An arginine on a helix, flanked by a glutamate and an aspartate, marks this site on the FAD-binding FR-type domain of the probable dihydroorotate dehydrogenase B (NAD(+)) electron transfer subunit from Methanopyrus kandleri.

Target sequence: VKPIPAEVVENREECERTIVLRLRPERPIRWEPGQFLMLGISGVDEKPMAFSGGDDREFELTIEIVGPFTERCADLEPGDVVWVRGPYGKPFEV

The binder is an antibody Fv whose heavy chain (HC) and light chain (LC) are each numbered sequentially.

Starting design: VH: QVQLVQSGAEVKKPGSSVKVSCKASGGTFNPKRINWVRQAPGQGLEWMGGILPWKGQKNYAQKFQGRVTITADKSTSTAYMELSSLRSEDTAVYYCARLSWTILAPGWYLDVWGQGTTVTVSS VL: QSVLTQPPSASGTPGQRVTISCSGSSSFMGTRYINWYQQLPGTAPKLLIYDNNQRASGVPDRFSGSKSGTSASLAISGLQSEDEADYYCAATADDSLDVVFGGGIKLTVL

Computed backbone of the complex, before any changes:
């Protein structure tokens, strides 16, 4: 599956060592609780991130800052373009 | 834009400690890693270590491990470098600098530098 | 010995093009972006070139950078007397964020 661009809408501190990144993908991505997204920064890397809110047109990823890739995520500003592919993983059972 | 303003010059005796501050001001502050670099008279730049202010995550150059302590206070946007057991060879200008990157150019580089703090260690 | 090696000095005359070099092992150079810092006498360093060849804001286009193989270069065309300074190459390890500086090179104009 090819990654698609997503615009950063908001980057906020949730608590110490944790941010919430709000993204608007170029095309809707339908997801369910328990699934994850591959979040990519061009020329750097991509990492799995858990969906934590929103809908298929604008969603949130909750990200713990644990290393250089996630430090980059903490630096993202509204209007920056990242790359996403997914969803992946098994949804939580009802 | 962000500016880094450092504390003033210090004269210290051998065996003592010095603590230099680096306050970020101006522009949109995004808590980026703050690094410390020193320069002895007539010498080149020497990296000492860095800190991600709001996480406390640190990295130190091997040479300074055990003598340098880097800390930060997110609420005042200030980073600190403390060097202990000072010797005459620690006489140098100490700089803070911000580590940054961009989406279009994703390497890491020191984009903003403080003005420097002269530390003189003499008996 | 520095991981990044620079000659200790270089010189040129006004109007000329000067190239300043920085070298390292193939393993070090092959995985890292090279940055360049200018330090005018008595001042703090400032960023000139980042990510091998990108000019920092406000840097004139007569400054350019490149990287090939085990070497990186800073070129200054139309050399001016105010370009007399120390120039440092540097790299940051992507995994540890440790910073390495070259030994620096003193550029004399004239």
């Amino acid at each position: 599956v090819k990654p698609i661009p997503a615009e950063v809408v908001e980057n906020r501190e949730e608590c110490e060592r944790t941010i919430v990144l709000r993204l608007r993908p170029e095309r809707p991505i339908r997801w369910e609780p328990g699934q994850f997204l591959m979040l990519g920064i061009s020329g750097v890397d991509e990492k799995p991130m858990a969906f934590s809110g929103g809908d298929d047109r604008e969603f949130e990823l909750t990200i713990e800052i644990v290393g250089p890739f996630t430090e980059r995520c903490a630096d993202l500003e509204p209007g920056d373009v990242v790359w996403v592919r997914g969803p992946y993983g098994k949804p939580f059972e009802v | 834009q962000v500016q880094l303003v450092q504390s003033g010059a210090e004269v210290k005796k051998p065996g003592s400690s010095v603590k230099v501050s680096c306050k970020a001001s101006g522009g949109t502050f995004n808590p980026k890693r703050i690094n410390w670099v020193r320069q002895a008279p007539g010498q080149g730049l020497e990296w000492m270590g860095g800190i991600l202010p709001w996480k406390g995550q640190k990295n130190y150059a091997q040479k300074f491990q055990g003598r340098v302590t880097i800390t930060a206070d997110k609420s005042t946007s200030t980073a600190y470098m403390e060097l202990s057991s000072l010797r005459s060879e620690d006489t140098a200008v100490y700089y803070c600098a911000r580590l940054s990157w961009t989406i279009l150019a994703p390497g890491w580089y020191l984009d903003v530098w403080g003005q420097g703090t002269t530390v003189t260690v003499s008996s | 010995q520095s991981v990044l090696t620079q000659p200790p000095s270089a010189s040129g005359t006004p109007g000329q093009r000067v190239t300043i070099s920085c070298s390292g092992s193939s393993s070090f150079m092959g995985t890292r972006y090279i940055n360049w810092y200018q330090q005018l006498p008595g001042t703090a360093p400032k960023l000139l070139i980042y990510d091998n060849n990108q000019r920092a804001s406000g840097v004139p286009d007569r400054f350019s950078g490149s990287k090939s193989g085990t070497s990186a270069s800073l070129a200054i065309s139309g050399l001016q007397s105010e370009d007399e300074a120390d120039y440092y190459c540097a790299a940051t390890a992507d995994d540890s964020l440790d910073v390495v500086f070259g030994g620096g090179i003193k550029l004399t104009v004239l």

Every structure here is predicted, and every verdict on binding is computed from those models rather than measured. Each design makes one substitution in the baseline, meaning the best design so far, initially the starting one.

Problem: Choose one label for the predicted effect of HC W108E, in CDR-H3: beneficial, detrimental or neutral.

Solution: Strongly detrimental. HC Trp108 lies against target Arg72, an arrangement that suits an aromatic ring and a positive side chain. Glutamate could in principle pair with that charge, but the model finds no reliable placement for this binder.

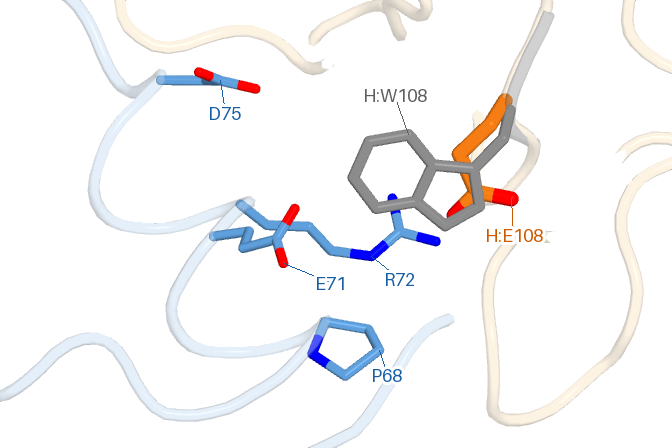
HC W108E is overlaid on the baseline pose, with the old side chain gray, the new one orange, and target Pro68, Glu71, Arg72 and Asp75 blue. Dashes in these pictures mark polar contacts in a single prediction; the description keeps to bonds found in a majority of the models.

Problem: Is HC W108Q bad news for predicted binding?

Solution: Yes, very bad news. Glutamine puts a neutral amide where the ring meets target Arg72, and the pose is again uncertain. Negative charge alone therefore seems unlikely to explain the glutamate result.

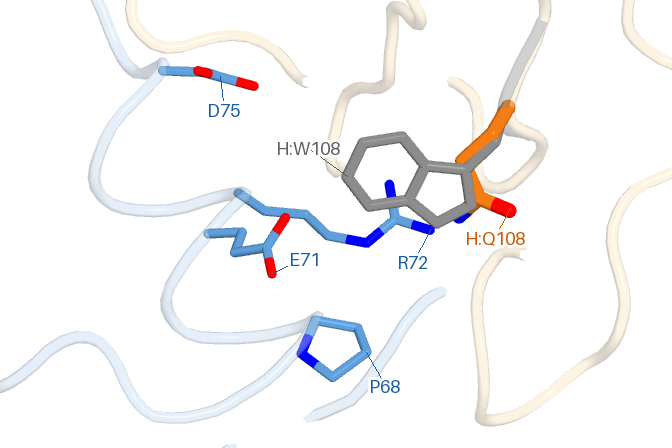
HC W108Q is overlaid on the baseline pose near target Pro68, Glu71 and Arg72.

Problem: Is the HC W108Y design predicted to bind worse than the baseline?

Solution: Yes, far worse. Tyrosine still offers target Arg72 an aromatic face, yet no dependable complex emerges. The larger, two-ring surface of tryptophan may be what matters.

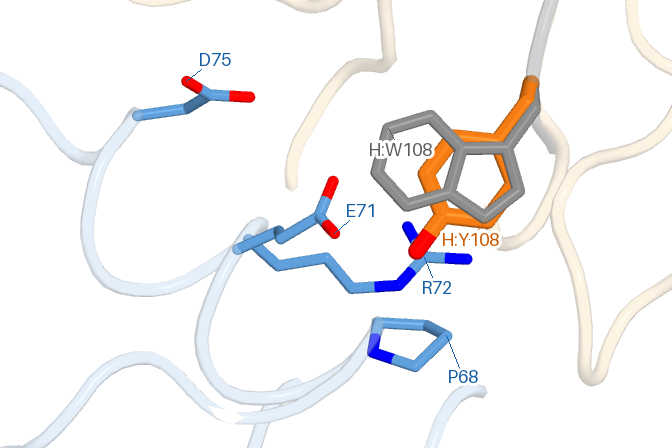
HC W108Y is superimposed on the baseline pose beside target Glu71, Arg72 and Asp75.

Problem: Where does HC I103M, in CDR-H3, stand relative to the baseline in predicted binding?

Solution: Behind it. HC Ile103 rests against target Asp80, whereas the methionine design has no trustworthy pose. Both side chains are hydrophobic, so the longer, more flexible shape of methionine may be the drawback.

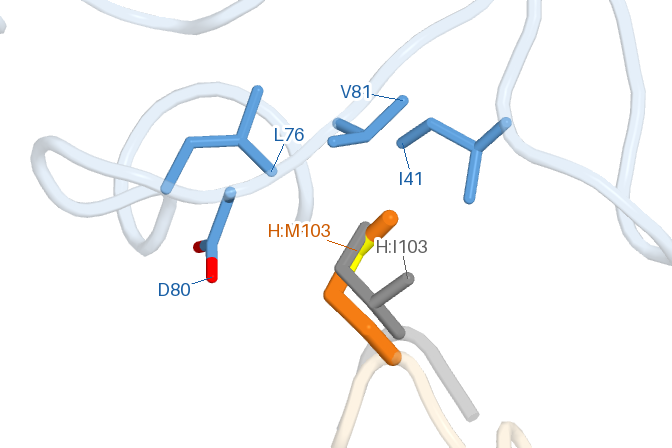
HC I103M is shown with target Ile41, Leu76, Asp80 and Val81.

Problem: Is HC R33H, in CDR-H1, expected to be beneficial, detrimental or neutral?

Solution: Detrimental, by a wide margin. HC Arg33 forms a salt bridge with target Glu71. Histidine is shorter and mostly uncharged at neutral pH, so it probably cannot maintain that pairing, and the binder's placement becomes doubtful.

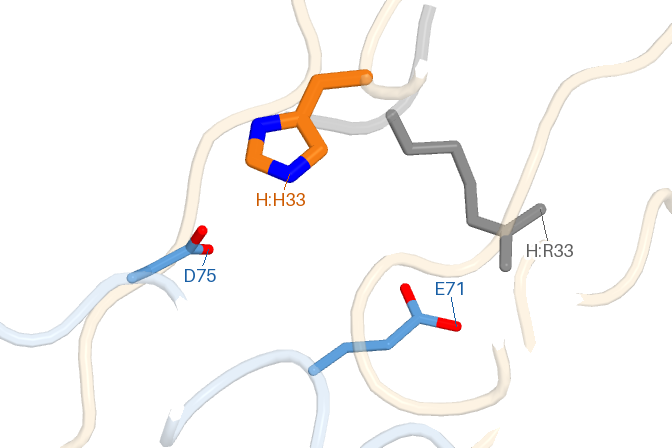
HC R33H is overlaid on the baseline pose by target Glu71 and Asp75.

Problem: Does HC W108F spell trouble for modelled binding?

Solution: Yes, serious trouble. Phenylalanine replaces the tryptophan against target Arg72 and gives no convincing pose. Since it lacks tyrosine's hydroxyl and also fares badly, the size and shape of the indole ring look important. HC Trp108 stays.

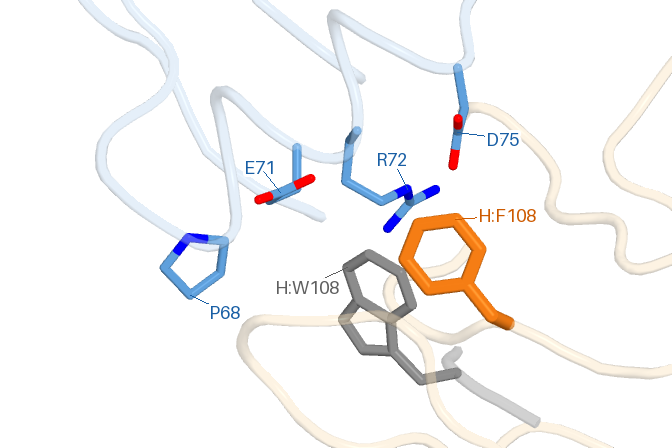
HC W108F appears with target Pro68, Glu71, Arg72 and Asp75.

Problem: Is the design with HC W101Y, in CDR-H3, a worse predicted binder than the baseline?

Solution: Yes, much worse. HC Trp101 nestles among target Ile41, Arg72, Asp75 and Leu76 and donates a hydrogen bond to Asp75. The tyrosine design cannot be placed reliably. Its ring and hydroxyl presumably cannot reproduce the geometry that provides packing and hydrogen bonding together.

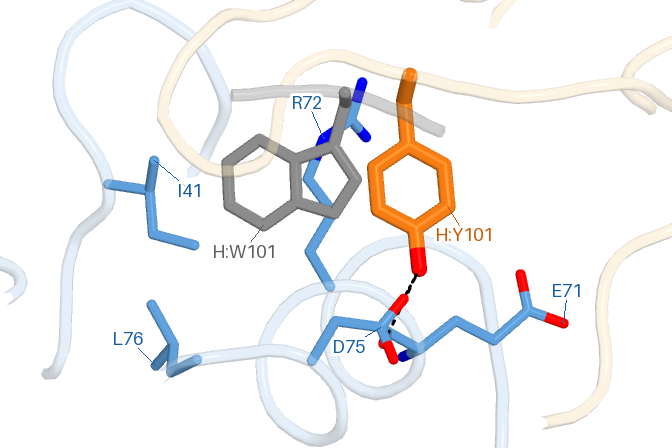
HC W101Y is shown among target Ile41, Arg72, Asp75 and Leu76.

Problem: Where do the predictions place HC P106K, in CDR-H3, against the baseline?

Solution: Far behind. HC Pro106 touches target Val44, and its backbone accepts a hydrogen bond from target Arg72. With lysine the pose is unresolved, perhaps because the loop loses proline's rigidity, or because a positive charge now sits near the arginine.

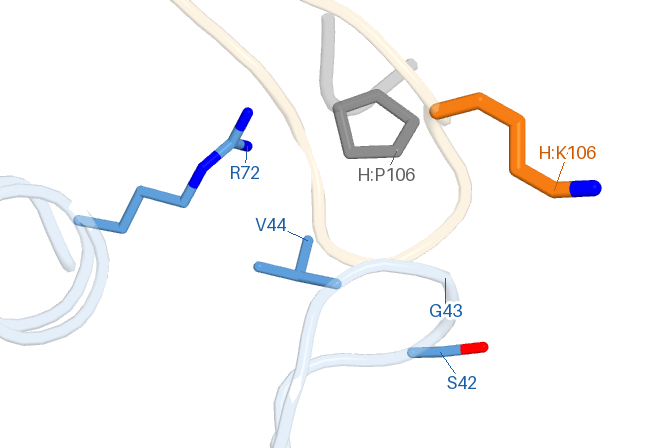
HC P106K appears beside target Ser42, Gly43, Val44 and Arg72.

Problem: Label the computed effect of LC L97I, in CDR-L3: beneficial, detrimental or neutral.

Solution: Sharply detrimental. LC Leu97 makes a hydrophobic contact with target Pro68, and isoleucine leaves the complex uncertain. Branching nearer the backbone may spoil the fit, though this contact hardly explains so large a drop.

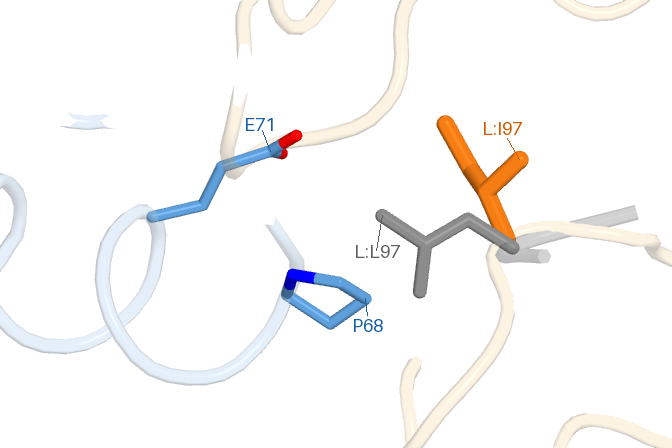
LC L97I is overlaid on the baseline pose near target Pro68 and Glu71.

Problem: Is HC W101R bad news for expected binding?

Solution: Yes, very bad news. Arginine could in principle pair with target Asp75, but no credible pose results. It is probably a poor replacement for the broad ring that covers target Ile41 and Leu76, and target Arg72 may repel it.

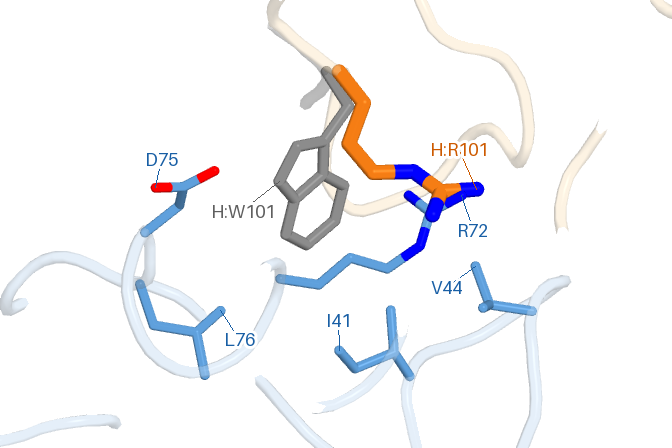
HC W101R is superimposed on the baseline pose among target Ile41, Arg72, Asp75 and Leu76.

Problem: Is the HC I103L design computed to bind worse than the baseline?

Solution: No, they are comparable. Leucine keeps isoleucine's contact with target Asp80 and also reaches target Leu76, without a clear benefit. Set beside methionine, it suggests that branched hydrophobic side chains suit this position. The baseline retains HC Ile103.

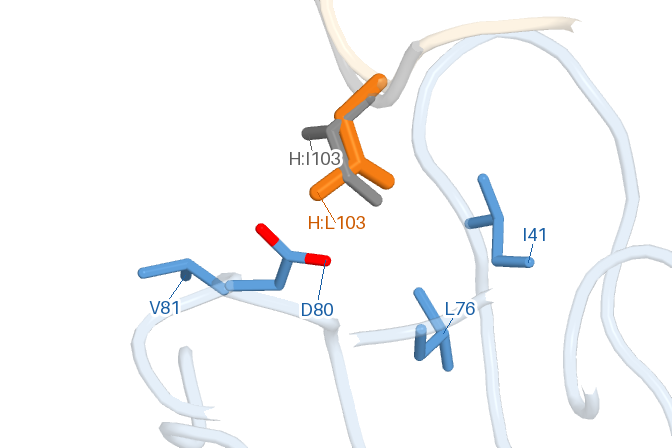
HC I103L is drawn with target Ile41, Leu76, Asp80 and Val81.

Problem: Where does HC W101N stand against the baseline in modelled binding?

Solution: A long way behind. Asparagine can donate a hydrogen bond, as tryptophan does to target Asp75, but is probably too small to span target Ile41, Arg72 and Leu76. The model cannot settle on a complex.

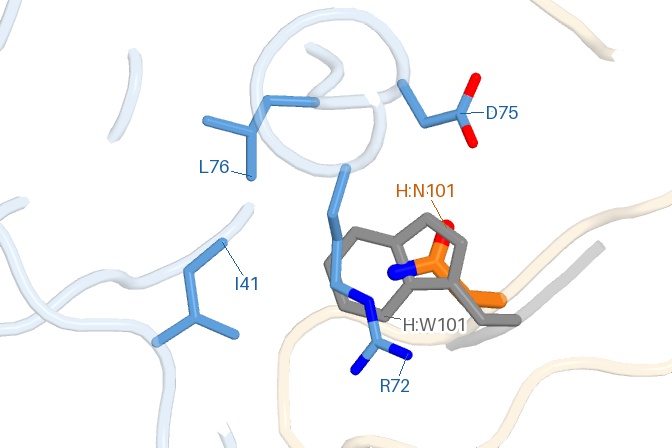
HC W101N appears with target Ile41, Arg72, Asp75 and Leu76.

Problem: Which label fits the prediction for HC K55F, in CDR-H2: beneficial, detrimental or neutral?

Solution: Beneficial. HC Lys55 lies against target Arg17 and Ile65, and phenylalanine keeps both contacts while adding target Glu13. Trading a positive charge beside arginine for a flat, nonpolar ring plausibly helps. Elsewhere, HC Pro31 now touches target Asp75, and HC Trp54 gains a hydrogen bond to target Glu13. This design becomes the baseline.

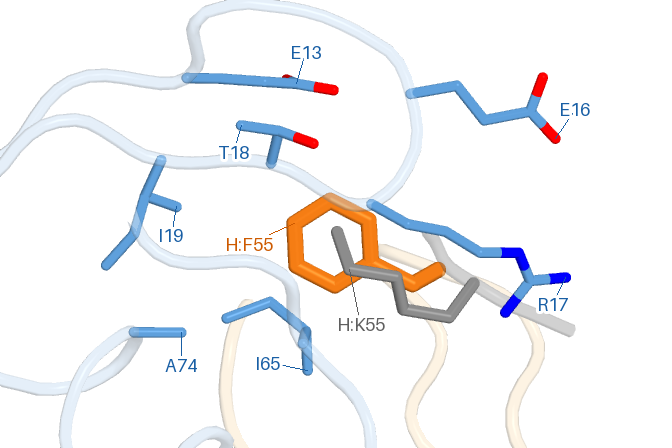
HC K55F is shown with target residues including Glu13, Arg17, Ile19 and Ile65.

Problem: Does HC P106I bode ill for predicted binding?

Solution: Yes, and the loss is large. Isoleucine is hydrophobic enough to suit target Val44, yet like lysine it yields no reliable pose. Their shared result suggests that proline's ring shapes the loop for the backbone hydrogen bond with target Arg72.

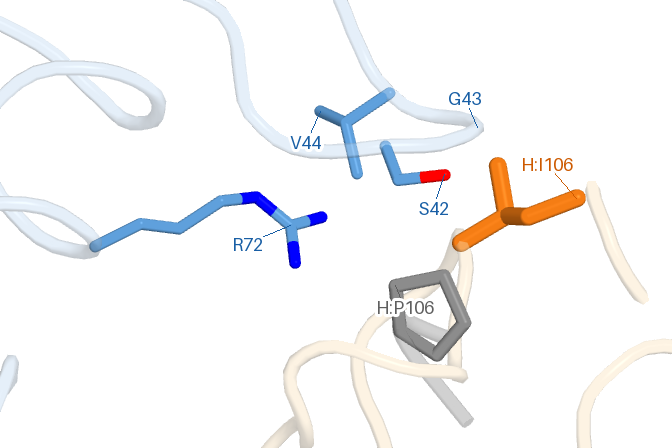
HC P106I is drawn beside target Ser42, Gly43, Val44 and Arg72.

Problem: Is the design with HC L104G, in CDR-H3, expected to bind worse than the baseline?

Solution: No, better. HC Leu104 has no consistent contact with the target, whereas glycine forms a backbone-to-backbone hydrogen bond with target Ser42. Its small size and flexibility probably let the main chains meet. HC Trp108 also gains contact with target Pro68, although HC Pro106 leaves target Val44 and HC Gln57 loses a hydrogen bond to the backbone of target Ile65. HC L104G joins K55F in the baseline.

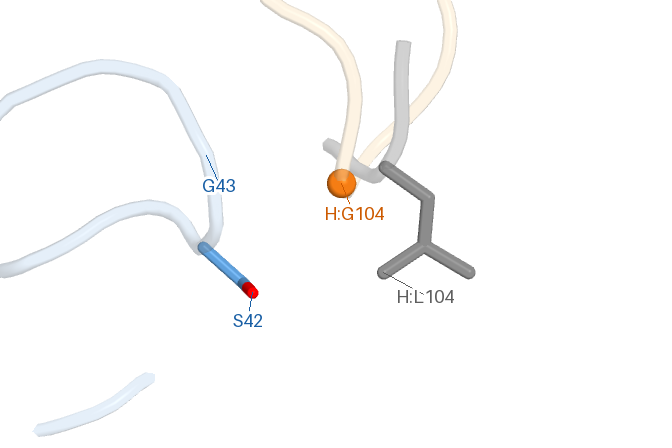
HC L104G is shown by target Ser42 and Gly43, with the old binder overlaid on the new pose.

Problem: Where does HC I103S rank against this baseline in predicted binding?

Solution: Far behind. HC Ile103 here contacts target Ile41 and Asp80. Serine trades that packing for a hydrogen bond to the backbone of target Val81, and the bond between HC Gly104 and target Ser42 disappears. A branched hydrophobic anchor may hold the neighboring backbone in place.

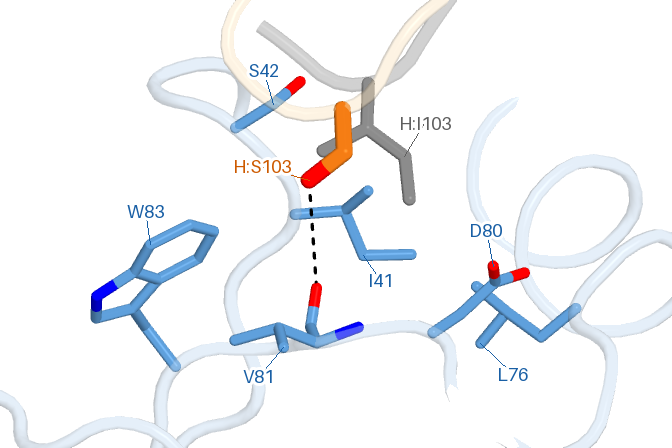
HC I103S appears with target residues including Ile41, Ser42, Asp80 and Val81.

Problem: Choose a label for the modelled effect of HC W54L, in CDR-H2: beneficial, detrimental or neutral.

Solution: Beneficial. HC Trp54 presses against target Glu13, Ile19 and Ala74 and hydrogen-bonds to Glu13, while leucine only grazes them. Those losses do not explain an improvement, but HC Phe55 gains contact with target Thr18, so a smaller neighbor may let its ring settle better. HC W54L is carried forward.

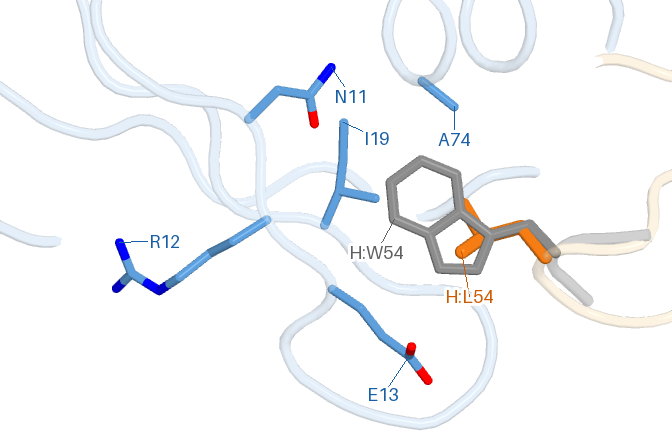
HC W54L is drawn with target Asn11, Glu13, Ile19 and Ala74.

Problem: Is HC W101E bad news for computed binding?

Solution: Yes, very bad news. The baseline tryptophan still contacts target Ile41, Arg72, Asp75 and Leu76, and glutamate leaves the pose in doubt. Repulsion from target Asp75 may contribute, but loss of the indole is common to every replacement here. HC Trp101 stays.

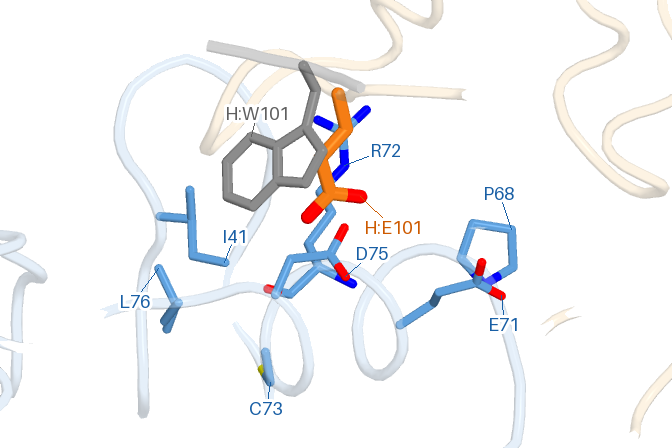
HC W101E is overlaid on the baseline pose among target Ile41, Arg72, Asp75 and Leu76.

The best design overall combines HC W54L, K55F and L104G. It has a confidently modelled interface and is predicted to bind far better than the starting design.

Final sequence: VH: QVQLVQSGAEVKKPGSSVKVSCKASGGTFNPKRINWVRQAPGQGLEWMGGILPLFGQKNYAQKFQGRVTITADKSTSTAYMELSSLRSEDTAVYYCARLSWTIGAPGWYLDVWGQGTTVTVSS VL: QSVLTQPPSASGTPGQRVTISCSGSSSFMGTRYINWYQQLPGTAPKLLIYDNNQRASGVPDRFSGSKSGTSASLAISGLQSEDEADYYCAATADDSLDVVFGGGIKLTVL

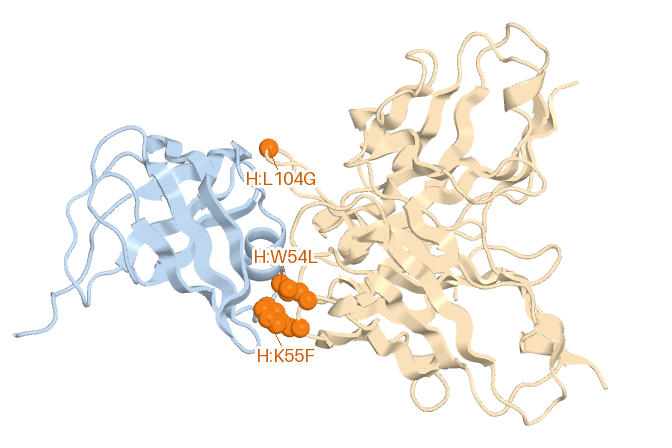
The whole final complex shows the target in pale blue and the binder in pale orange, with HC W54L, K55F and L104G as orange spheres.

The predictions favor a binder that covers the helix around target Arg72 with HC Trp101 and Trp108, pairs target Glu71 with HC Arg33, and meets target Pro68 with LC Leu97. Between the tryptophans, they favor isoleucine or leucine at HC position 103, glycine at 104 for a backbone bond to target Ser42, and proline at 106. Near target Arg17 and Ile65, they prefer phenylalanine to lysine at HC position 55, with leucine rather than tryptophan beside it at 54.

They argue against smaller rings, polar groups or charges in place of either CDR-H3 tryptophan, against methionine or serine at HC position 103, and against giving up HC Arg33 or Pro106. Shape appears to count as much as chemical class, since even isoleucine in place of LC Leu97 carries a large predicted cost.